Designing an antibody against Stage III sporulation protein AG

The target is Stage III sporulation protein AG from Eubacteriales: MSGNSCVSTEYERQLGKELAEILEQMEGVGAVKVMLTLSEKKEGGSSFYESGNLPKVSGVLVVAQGGENPGIKQKILEAVEALFQIESHKISIVKKKP

We start from this antibody Fv: VH: QVQLQESGPGLVKPSETLSLTCTVSGFSISTQPWHWVRQAPGKGLEWLGVISGPGSTTYNTPFTSRLTISVDTSKNQFSLKLSSVTAADTAVYYCARQRGFTIYHWGQGTLVTVSS VL: EIVLTQSPDFQSVTPKEKVTITCRASQSGFTLIHWYQQKPDQSPKLLIKHASFLASGIPSRFSGSGSGTDFTLTINSLEAEDAATYYCQQLNLYSTTFGQGTKLEIK

Here is the predicted structure of the unmutated complex.
Amino acid sequence: MSGNSCVSTEYERQLGKELAEILEQMEGVGAVKVMLTLSEKKEGGSSFYESGNLPKVSGVLVVAQGGENPGIKQKILEAVEALFQIESHKISIVKKKP
Amino acid sequence: QVQLQESGPGLVKPSETLSLTCTVSGFSISTQPWHWVRQAPGKGLEWLGVISGPGSTTYNTPFTSRLTISVDTSKNQFSLKLSSVTAADTAVYYCARQRGFTIYHWGQGTLVTVSS
Amino acid sequence: EIVLTQSPDFQSVTPKEKVTITCRASQSGFTLIHWYQQKPDQSPKLLIKHASFLASGIPSRFSGSGSGTDFTLTINSLEAEDAATYYCQQLNLYSTTFGQGTKLEIK
Repeated sequence: MSGNSCVSTEYERQLGKELAEILEQMEGVGAVKVMLTLSEKKEGGSSFYESGNLPKVSGVLVVAQGGENPGIKQKILEAVEALFQIESHKISIVKKKP
Repeated sequence: QVQLQESGPGLVKPSETLSLTCTVSGFSISTQPWHWVRQAPGKGLEWLGVISGPGSTTYNTPFTSRLTISVDTSKNQFSLKLSSVTAADTAVYYCARQRGFTIYHWGQGTLVTVSS
Repeated sequence: EIVLTQSPDFQSVTPKEKVTITCRASQSGFTLIHWYQQKPDQSPKLLIKHASFLASGIPSRFSGSGSGTDFTLTINSLEAEDAATYYCQQLNLYSTTFGQGTKLEIK
């Protein structure tokens, strides 16, 4: 039910659904499903800083027809990195079976 | 159906604090990001900040020293306080709901005038 | 931070004409642009999401296009009710920016 203590599972689902729809518009990309997680950023980083406390994307899994193609995989990776401002190791792109 | 309603004083004196509340009906405030946006008369839309359901915030850079956005989940409300106001803060203030990557729902807006 | 610059700031147009409004983002890369219409004394209304997706209930004479840094809102065969101010907006996860607006008036 509610998996994350500070972030709505419904919001994660909405983001994933919209990202999948956007990625499906890319040339060479077929059907797409996306799962992503938001994490609570707590303390440590900016304890007295008024901004930057919002949950960040902690992981993205993209399952895409065409995702096995290195060129397409690279373009999906670049889009997700730019959209969420996250590093590539937080993004996994795999082939979606027909 | 989601509805947003701004409320608060329409007149605020210079140097005082502008305080507004957005009441949300039709959806739980704790599950989505919520925004404040303002519009000075005859001018464009200016984003002020956003609050997540759990209460984390980000403010537009010019407002970081004067702006506080907070949430009251028991009343399904989120609020804005803007300190040390001047005539430049006269504007229509909108609350707005983000869904996914997009703002879909806006309140009707409330005019706040800063005048001595 | 991303600055959105719209062009033109103002345009006086004749009904039935095709109108094009542009929005340029200050940073390259993947950017999600949305378009809003605002009539006098009303709240903004979503027209186009994600550059090109027409919002529910919006007439098909409205369309959006663009990628990277250059985005366009097009109104085919302008109607009198389209007199309004139009804003582009960038919103990724939380932070957002609006363009300065483009006001359309009908001659």

Every structure and outcome here is a model's prediction, plausible but untested by experiment. Numbering is sequential along each chain. Antibody residues are marked heavy or light, and all others belong to the target.

The site is a hydrophobic patch on the target's helices, formed by Leu15, Ile22, Leu83 and Phe84. Tyr11, Gln14, Glu18, Glu21 and Gln25 line one side, and a nearby loop carries Leu54 and Pro55. Initially, heavy Phe101 and light Phe30, Leu32 and Leu93 cover the patch, while light Tyr94 meets the loop.

1. Heavy Thr102Ser with light Phe30Leu reduces predicted binding relative to the start. In CDR-L1, light Phe30 lies against Ile22, Ala79 and Leu83, whereas leucine finds no lasting contact, and light Leu32 also loses Ile22. Heavy 102 only grazes Glu18 either way, so the missing ring is the likelier cause.

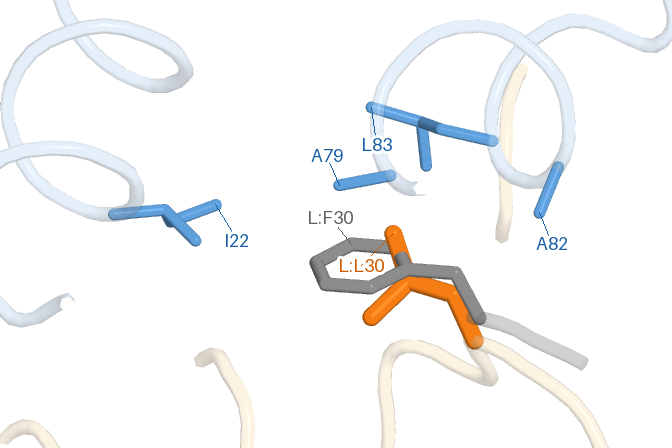
Light Phe30Leu near Ile22, Ala79 and Leu83, with the old side chain gray, the new one orange and target residues blue. Only one of the repeated predictions is pictured each time, with dashes for its possible hydrogen bonds; only those that persist from model to model count as bonds in the text.

2. Heavy Pro54Gly and heavy Ser56Gly are favored by the calculation, and this variant becomes the current lead. In CDR-H2, heavy 54 stays marginal, while heavy 56 trades packing on Leu54 for glancing contact with Gly52, Asn53 and Leu54. These contacts do not explain the gain, though glycines may let the loop settle more comfortably.

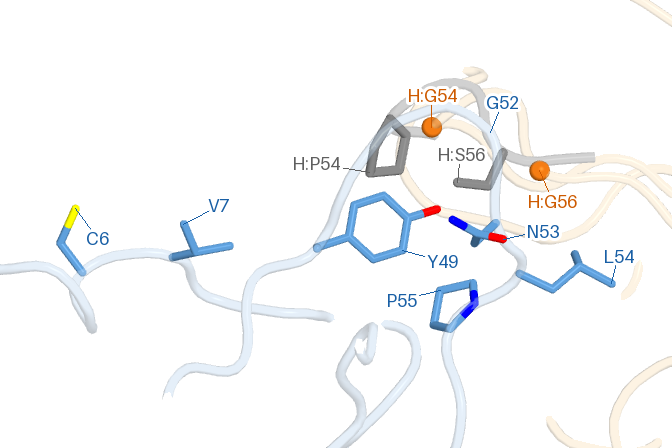
Heavy Pro54Gly and Ser56Gly near target Val7, Gly52, Asn53 and Leu54.

3. With heavy Gly56Ser and heavy Phe101Leu, computed binding goes down. The restored serine hydrogen-bonds to the Asn53 backbone. In CDR-H3, leucine keeps Leu15 and a backbone hydrogen bond to Glu18, but gives up packing against Glu18, Leu19, Leu83 and Phe84. In this setting, thinner coverage of the patch may outweigh the added polar contacts.

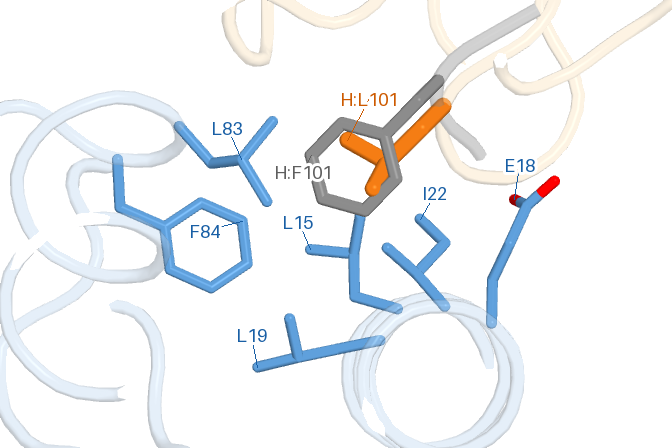
Heavy Phe101Leu among target Leu15, Glu18, Leu19, Leu83 and Phe84.

4. Heavy Phe101Arg plus light Leu93Phe is predicted to destabilize the complex greatly. Arginine still reaches Leu83 and Phe84 but loses Leu15 and Leu19, and the new CDR-L3 ring exchanges Tyr11 for Leu38 and Val57. Burying a charge among hydrophobic residues is probably costly, although the bulkier ring may contribute.

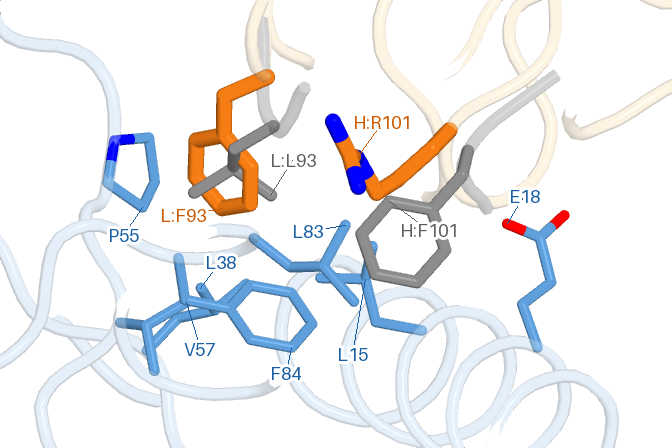
Heavy Phe101Arg and light Leu93Phe with target Leu15, Val57, Leu83 and Phe84.

5. The calculation strongly disfavors heavy Pro33Ala with light Leu32Ile. In CDR-H1, alanine loses the proline's contact with Tyr11, while isoleucine in CDR-L1 meets Ile22 and Leu83 just as leucine does. Lost packing or an awkward branched shape could matter, but the contacts hardly account for so large a drop.

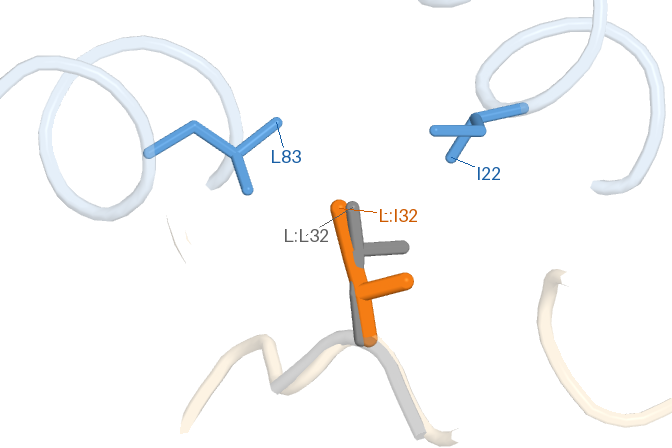
Light Leu32Ile beside target Ile22 and Leu83.

6. Light Phe53Ile and light Leu93Lys sharply reduce predicted binding. Isoleucine in CDR-L2 keeps Gln25 and adds Glu21. Light Leu93, however, nestles against Tyr11, Leu15 and Phe84, whereas lysine merely brushes Leu83, Phe84 and Gln85. Losing this hydrophobic anchor seems the greater problem.

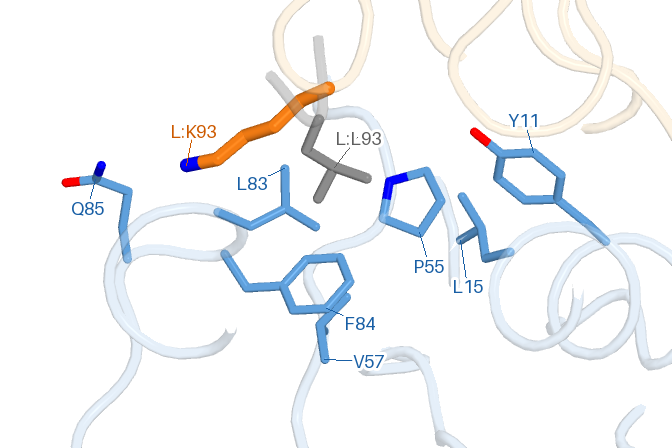
Light Leu93Lys with target Tyr11, Leu15, Leu83, Phe84 and Gln85.

7. Heavy Gly100Ser with light Phe53Arg is predicted to stabilize the complex, and both mutations join the current lead. Glycine offers Gln14 a backbone hydrogen bond; serine bonds to Gln14 and also rests against Glu18. Arginine replaces packing on Gln25 with a salt bridge to Glu21, and light Lys49 pairs with Glu18. Matching this acidic edge plausibly helps, even though heavy Phe101 loses its backbone bond to Glu18.

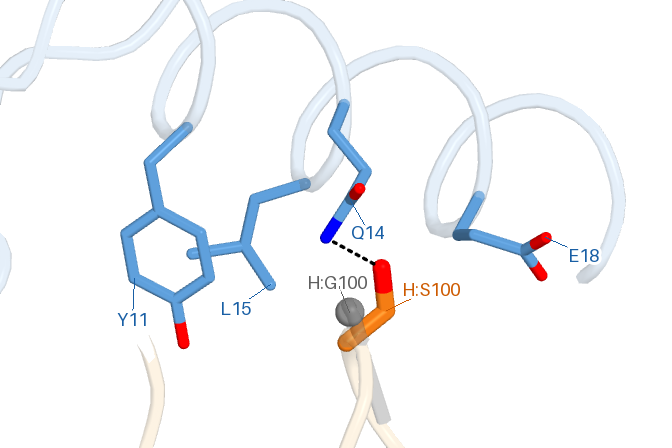
Heavy Gly100Ser beside target Tyr11, Gln14, Leu15 and Glu18.

8. Heavy Val50Ile and heavy Phe101Tyr are computed to be unfavorable. Heavy 50 loses its faint contact with Leu54. Tyrosine gains a hydrogen bond to the Leu15 backbone but lets go of Leu83, and packing on Tyr11, Gln14 and Pro55 thins elsewhere. A hydroxyl may fit poorly in this nonpolar spot.

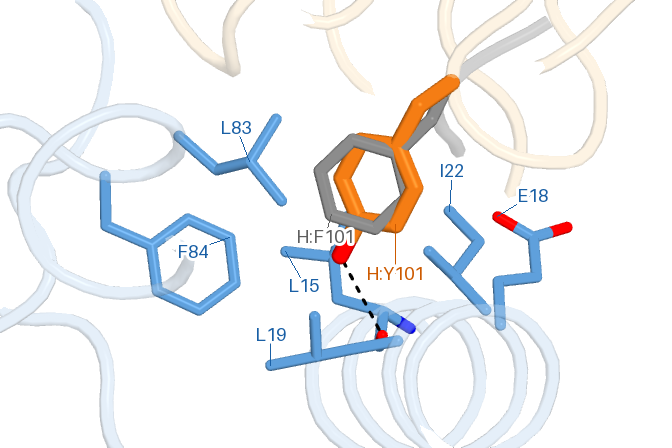
Heavy Phe101Tyr among target Leu15, Ile22, Leu83 and Phe84.

9. Pairing heavy Phe101Tyr with light Tyr94Arg sends computed binding far down. Heavy 101 again loses Leu83. Light 94 gives up Leu54 and Pro55, including a hydrogen bond to the latter's backbone, and instead touches Gln85 with its positive charge near Lys56. The antibody shifts on the target, perhaps through both repulsion and its lost hold on the loop.

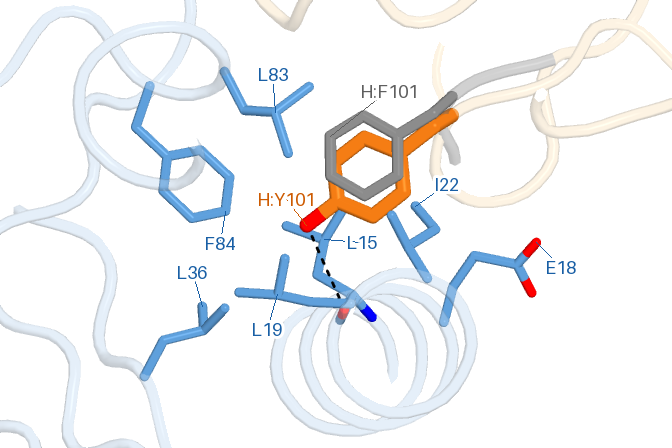
Heavy Phe101Tyr with target Leu15, Leu19, Leu36, Leu83 and Phe84.

10. Heavy Pro33Leu with heavy Phe101Leu improves predicted binding, and the variant takes over as the current lead. Heavy 33 moves from Tyr11 to Pro55. Heavy Leu101 covers less than the ring, but retains Leu15, Glu18 and Leu83 and restores the backbone bond to Glu18, which heavy Thr102 now also hydrogen-bonds. The contrast with variant 3 suggests that this leucine depends on its surroundings, or that heavy Leu33 compensates for it.

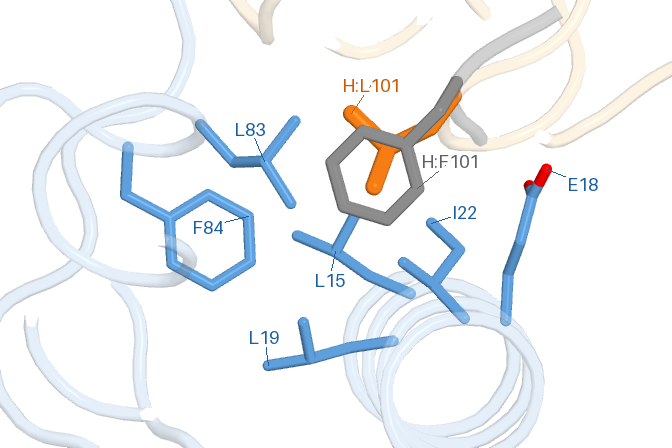
Heavy Phe101Leu near target Leu15, Glu18, Ile22 and Leu83.

11. Heavy Gly54Glu and light His50Leu are disfavored by the calculation. Glutamate only skims Lys41, from a position previously out of contact. Leucine in CDR-L2 preserves packing against Glu18 and Ile22 but cannot supply histidine's hydrogen bond to Glu18. New bonds to Gln25 and, from the heavy chain, to Glu18 apparently do not make up the difference.

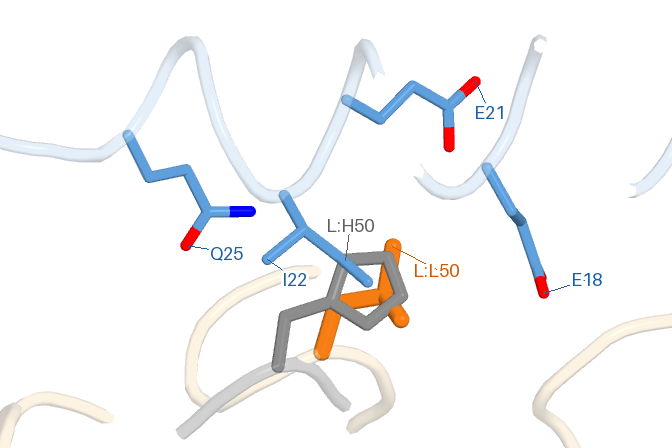
Light His50Leu facing target Glu18, Glu21, Ile22 and Gln25.

12. With light His50Tyr and light Tyr94Val, predicted binding falls steeply. Light 50 keeps its partners and adds Glu21 and Gln25. Valine at light 94 retains only Leu54, abandoning Pro55, Phe84 and Gln85. As in variant 9, removing the CDR-L3 tyrosine is a likely cost.

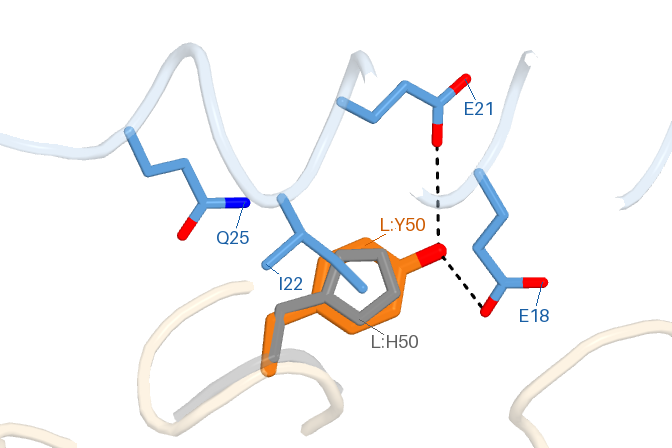
Light His50Tyr beside target Glu18, Glu21, Ile22 and Gln25.

13. Heavy Thr58Asp plus heavy Tyr104Asp is predicted to destabilize the complex. Heavy 58 grazes Leu54 before and after, and heavy 104 loses only a marginal contact with Glu18. The contacts explain little, though added negative charge may be unwelcome near the target's glutamates.

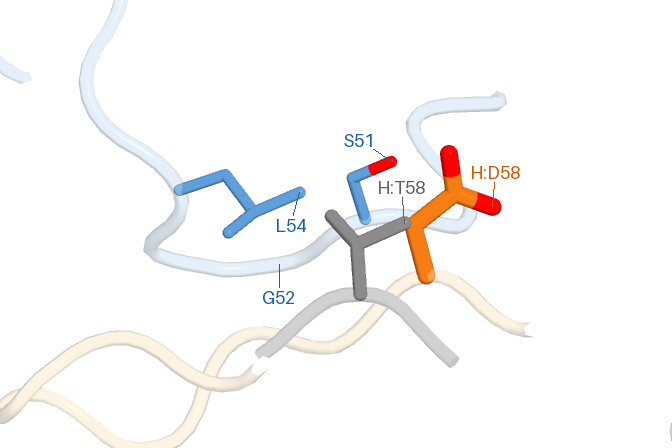
Heavy Thr58Asp near target Ser51, Gly52 and Leu54.

14. Heavy Thr102Lys and light Phe30Lys are computed to be highly unfavorable. Heavy 102 turns its hydrogen bond with Glu18 into a salt bridge, but light 30 keeps only Ala82, losing Ile22, Ala79 and Leu83. Together with variant 1, this suggests that the aromatic ring matters here.

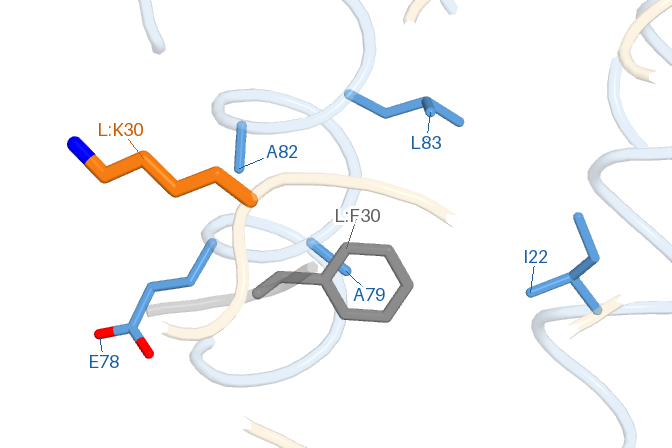
Light Phe30Lys with target Ile22, Ala79, Ala82 and Leu83.

15. For heavy Ser100Gly with light Leu93Ser, computed binding goes down. Glycine makes only slight contact with Leu15 and Glu18, where heavy Ser100 packs. Light Ser93 adds a hydrogen bond to the Leu83 backbone but loses Leu15 and Pro55. Both mutations withdraw from Leu15, so either could be responsible.

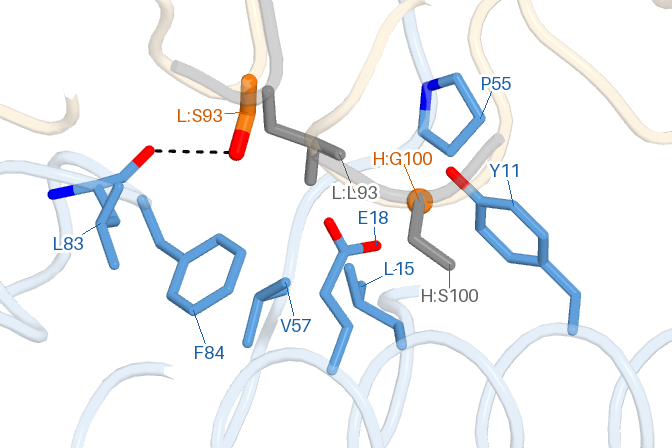
Light Leu93Ser and heavy Ser100Gly around target Leu15, Glu18, Pro55 and Leu83.

16. Heavy Tyr59Trp with heavy Thr102Val greatly reduces predicted binding. Neither residue at heavy 59 steadily contacts the target. Valine resembles threonine in shape but lacks its hydroxyl, and the hydrogen bond from heavy 102 to Glu18 disappears. Neighboring packing on Leu15, Leu83 and Phe84 also thins, so indirect effects of either mutation are possible.

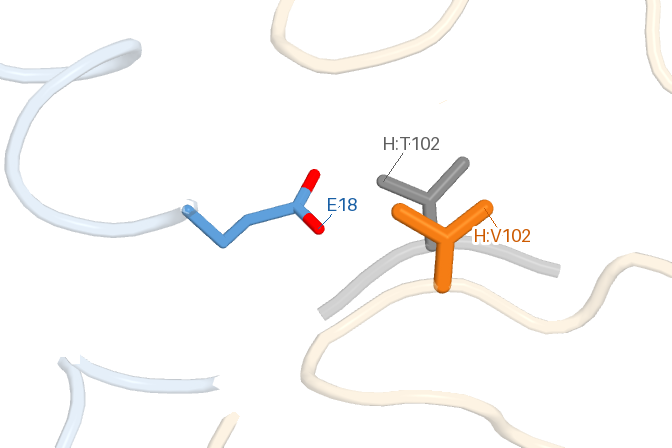
Heavy Thr102Val next to target Glu18.

The best design overall is variant 10, whose predicted binding is much improved over the start, with a confidently modelled interface. It carries heavy Pro33Leu, Pro54Gly, Ser56Gly, Gly100Ser and Phe101Leu, along with light Phe53Arg.

Its sequence is: VH: QVQLQESGPGLVKPSETLSLTCTVSGFSISTQLWHWVRQAPGKGLEWLGVISGGGGTTYNTPFTSRLTISVDTSKNQFSLKLSSVTAADTAVYYCARQRSLTIYHWGQGTLVTVSS VL: EIVLTQSPDFQSVTPKEKVTITCRASQSGFTLIHWYQQKPDQSPKLLIKHASRLASGIPSRFSGSGSGTDFTLTINSLEAEDAATYYCQQLNLYSTTFGQGTKLEIK

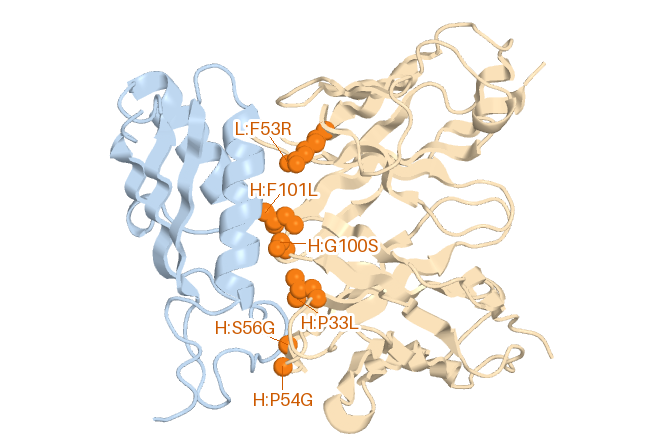
The final complex, with the target pale blue, the antibody pale orange and side chains that differ from the start as orange spheres.

What does this target want? Because the mutations come in pairs, preferences at single positions remain inferences. The predictions favor hydrophobic cover over Leu15, Ile22, Leu83 and Phe84: an aromatic ring at light 30, leucines at light 32 and 93, and phenylalanine or, in suitable surroundings, leucine at heavy 101. Light Tyr94 links that patch to the Leu54 and Pro55 loop, which heavy Leu33 also reaches.

Along the acidic edge, the predictions favor arginine at light 53 opposite Glu21, and hydrogen bonds to Glu18 from light His50 and heavy Thr102, with heavy Ser100 packed alongside. Glycines suit the peripheral heavy 54 and 56. The calculations argue against charged or hydroxyl-bearing replacements for the hydrophobic anchors, a positive charge beside Lys56, and additional acidic side chains. An extra hydrogen bond or salt bridge seldom appears to repay the loss of an anchor.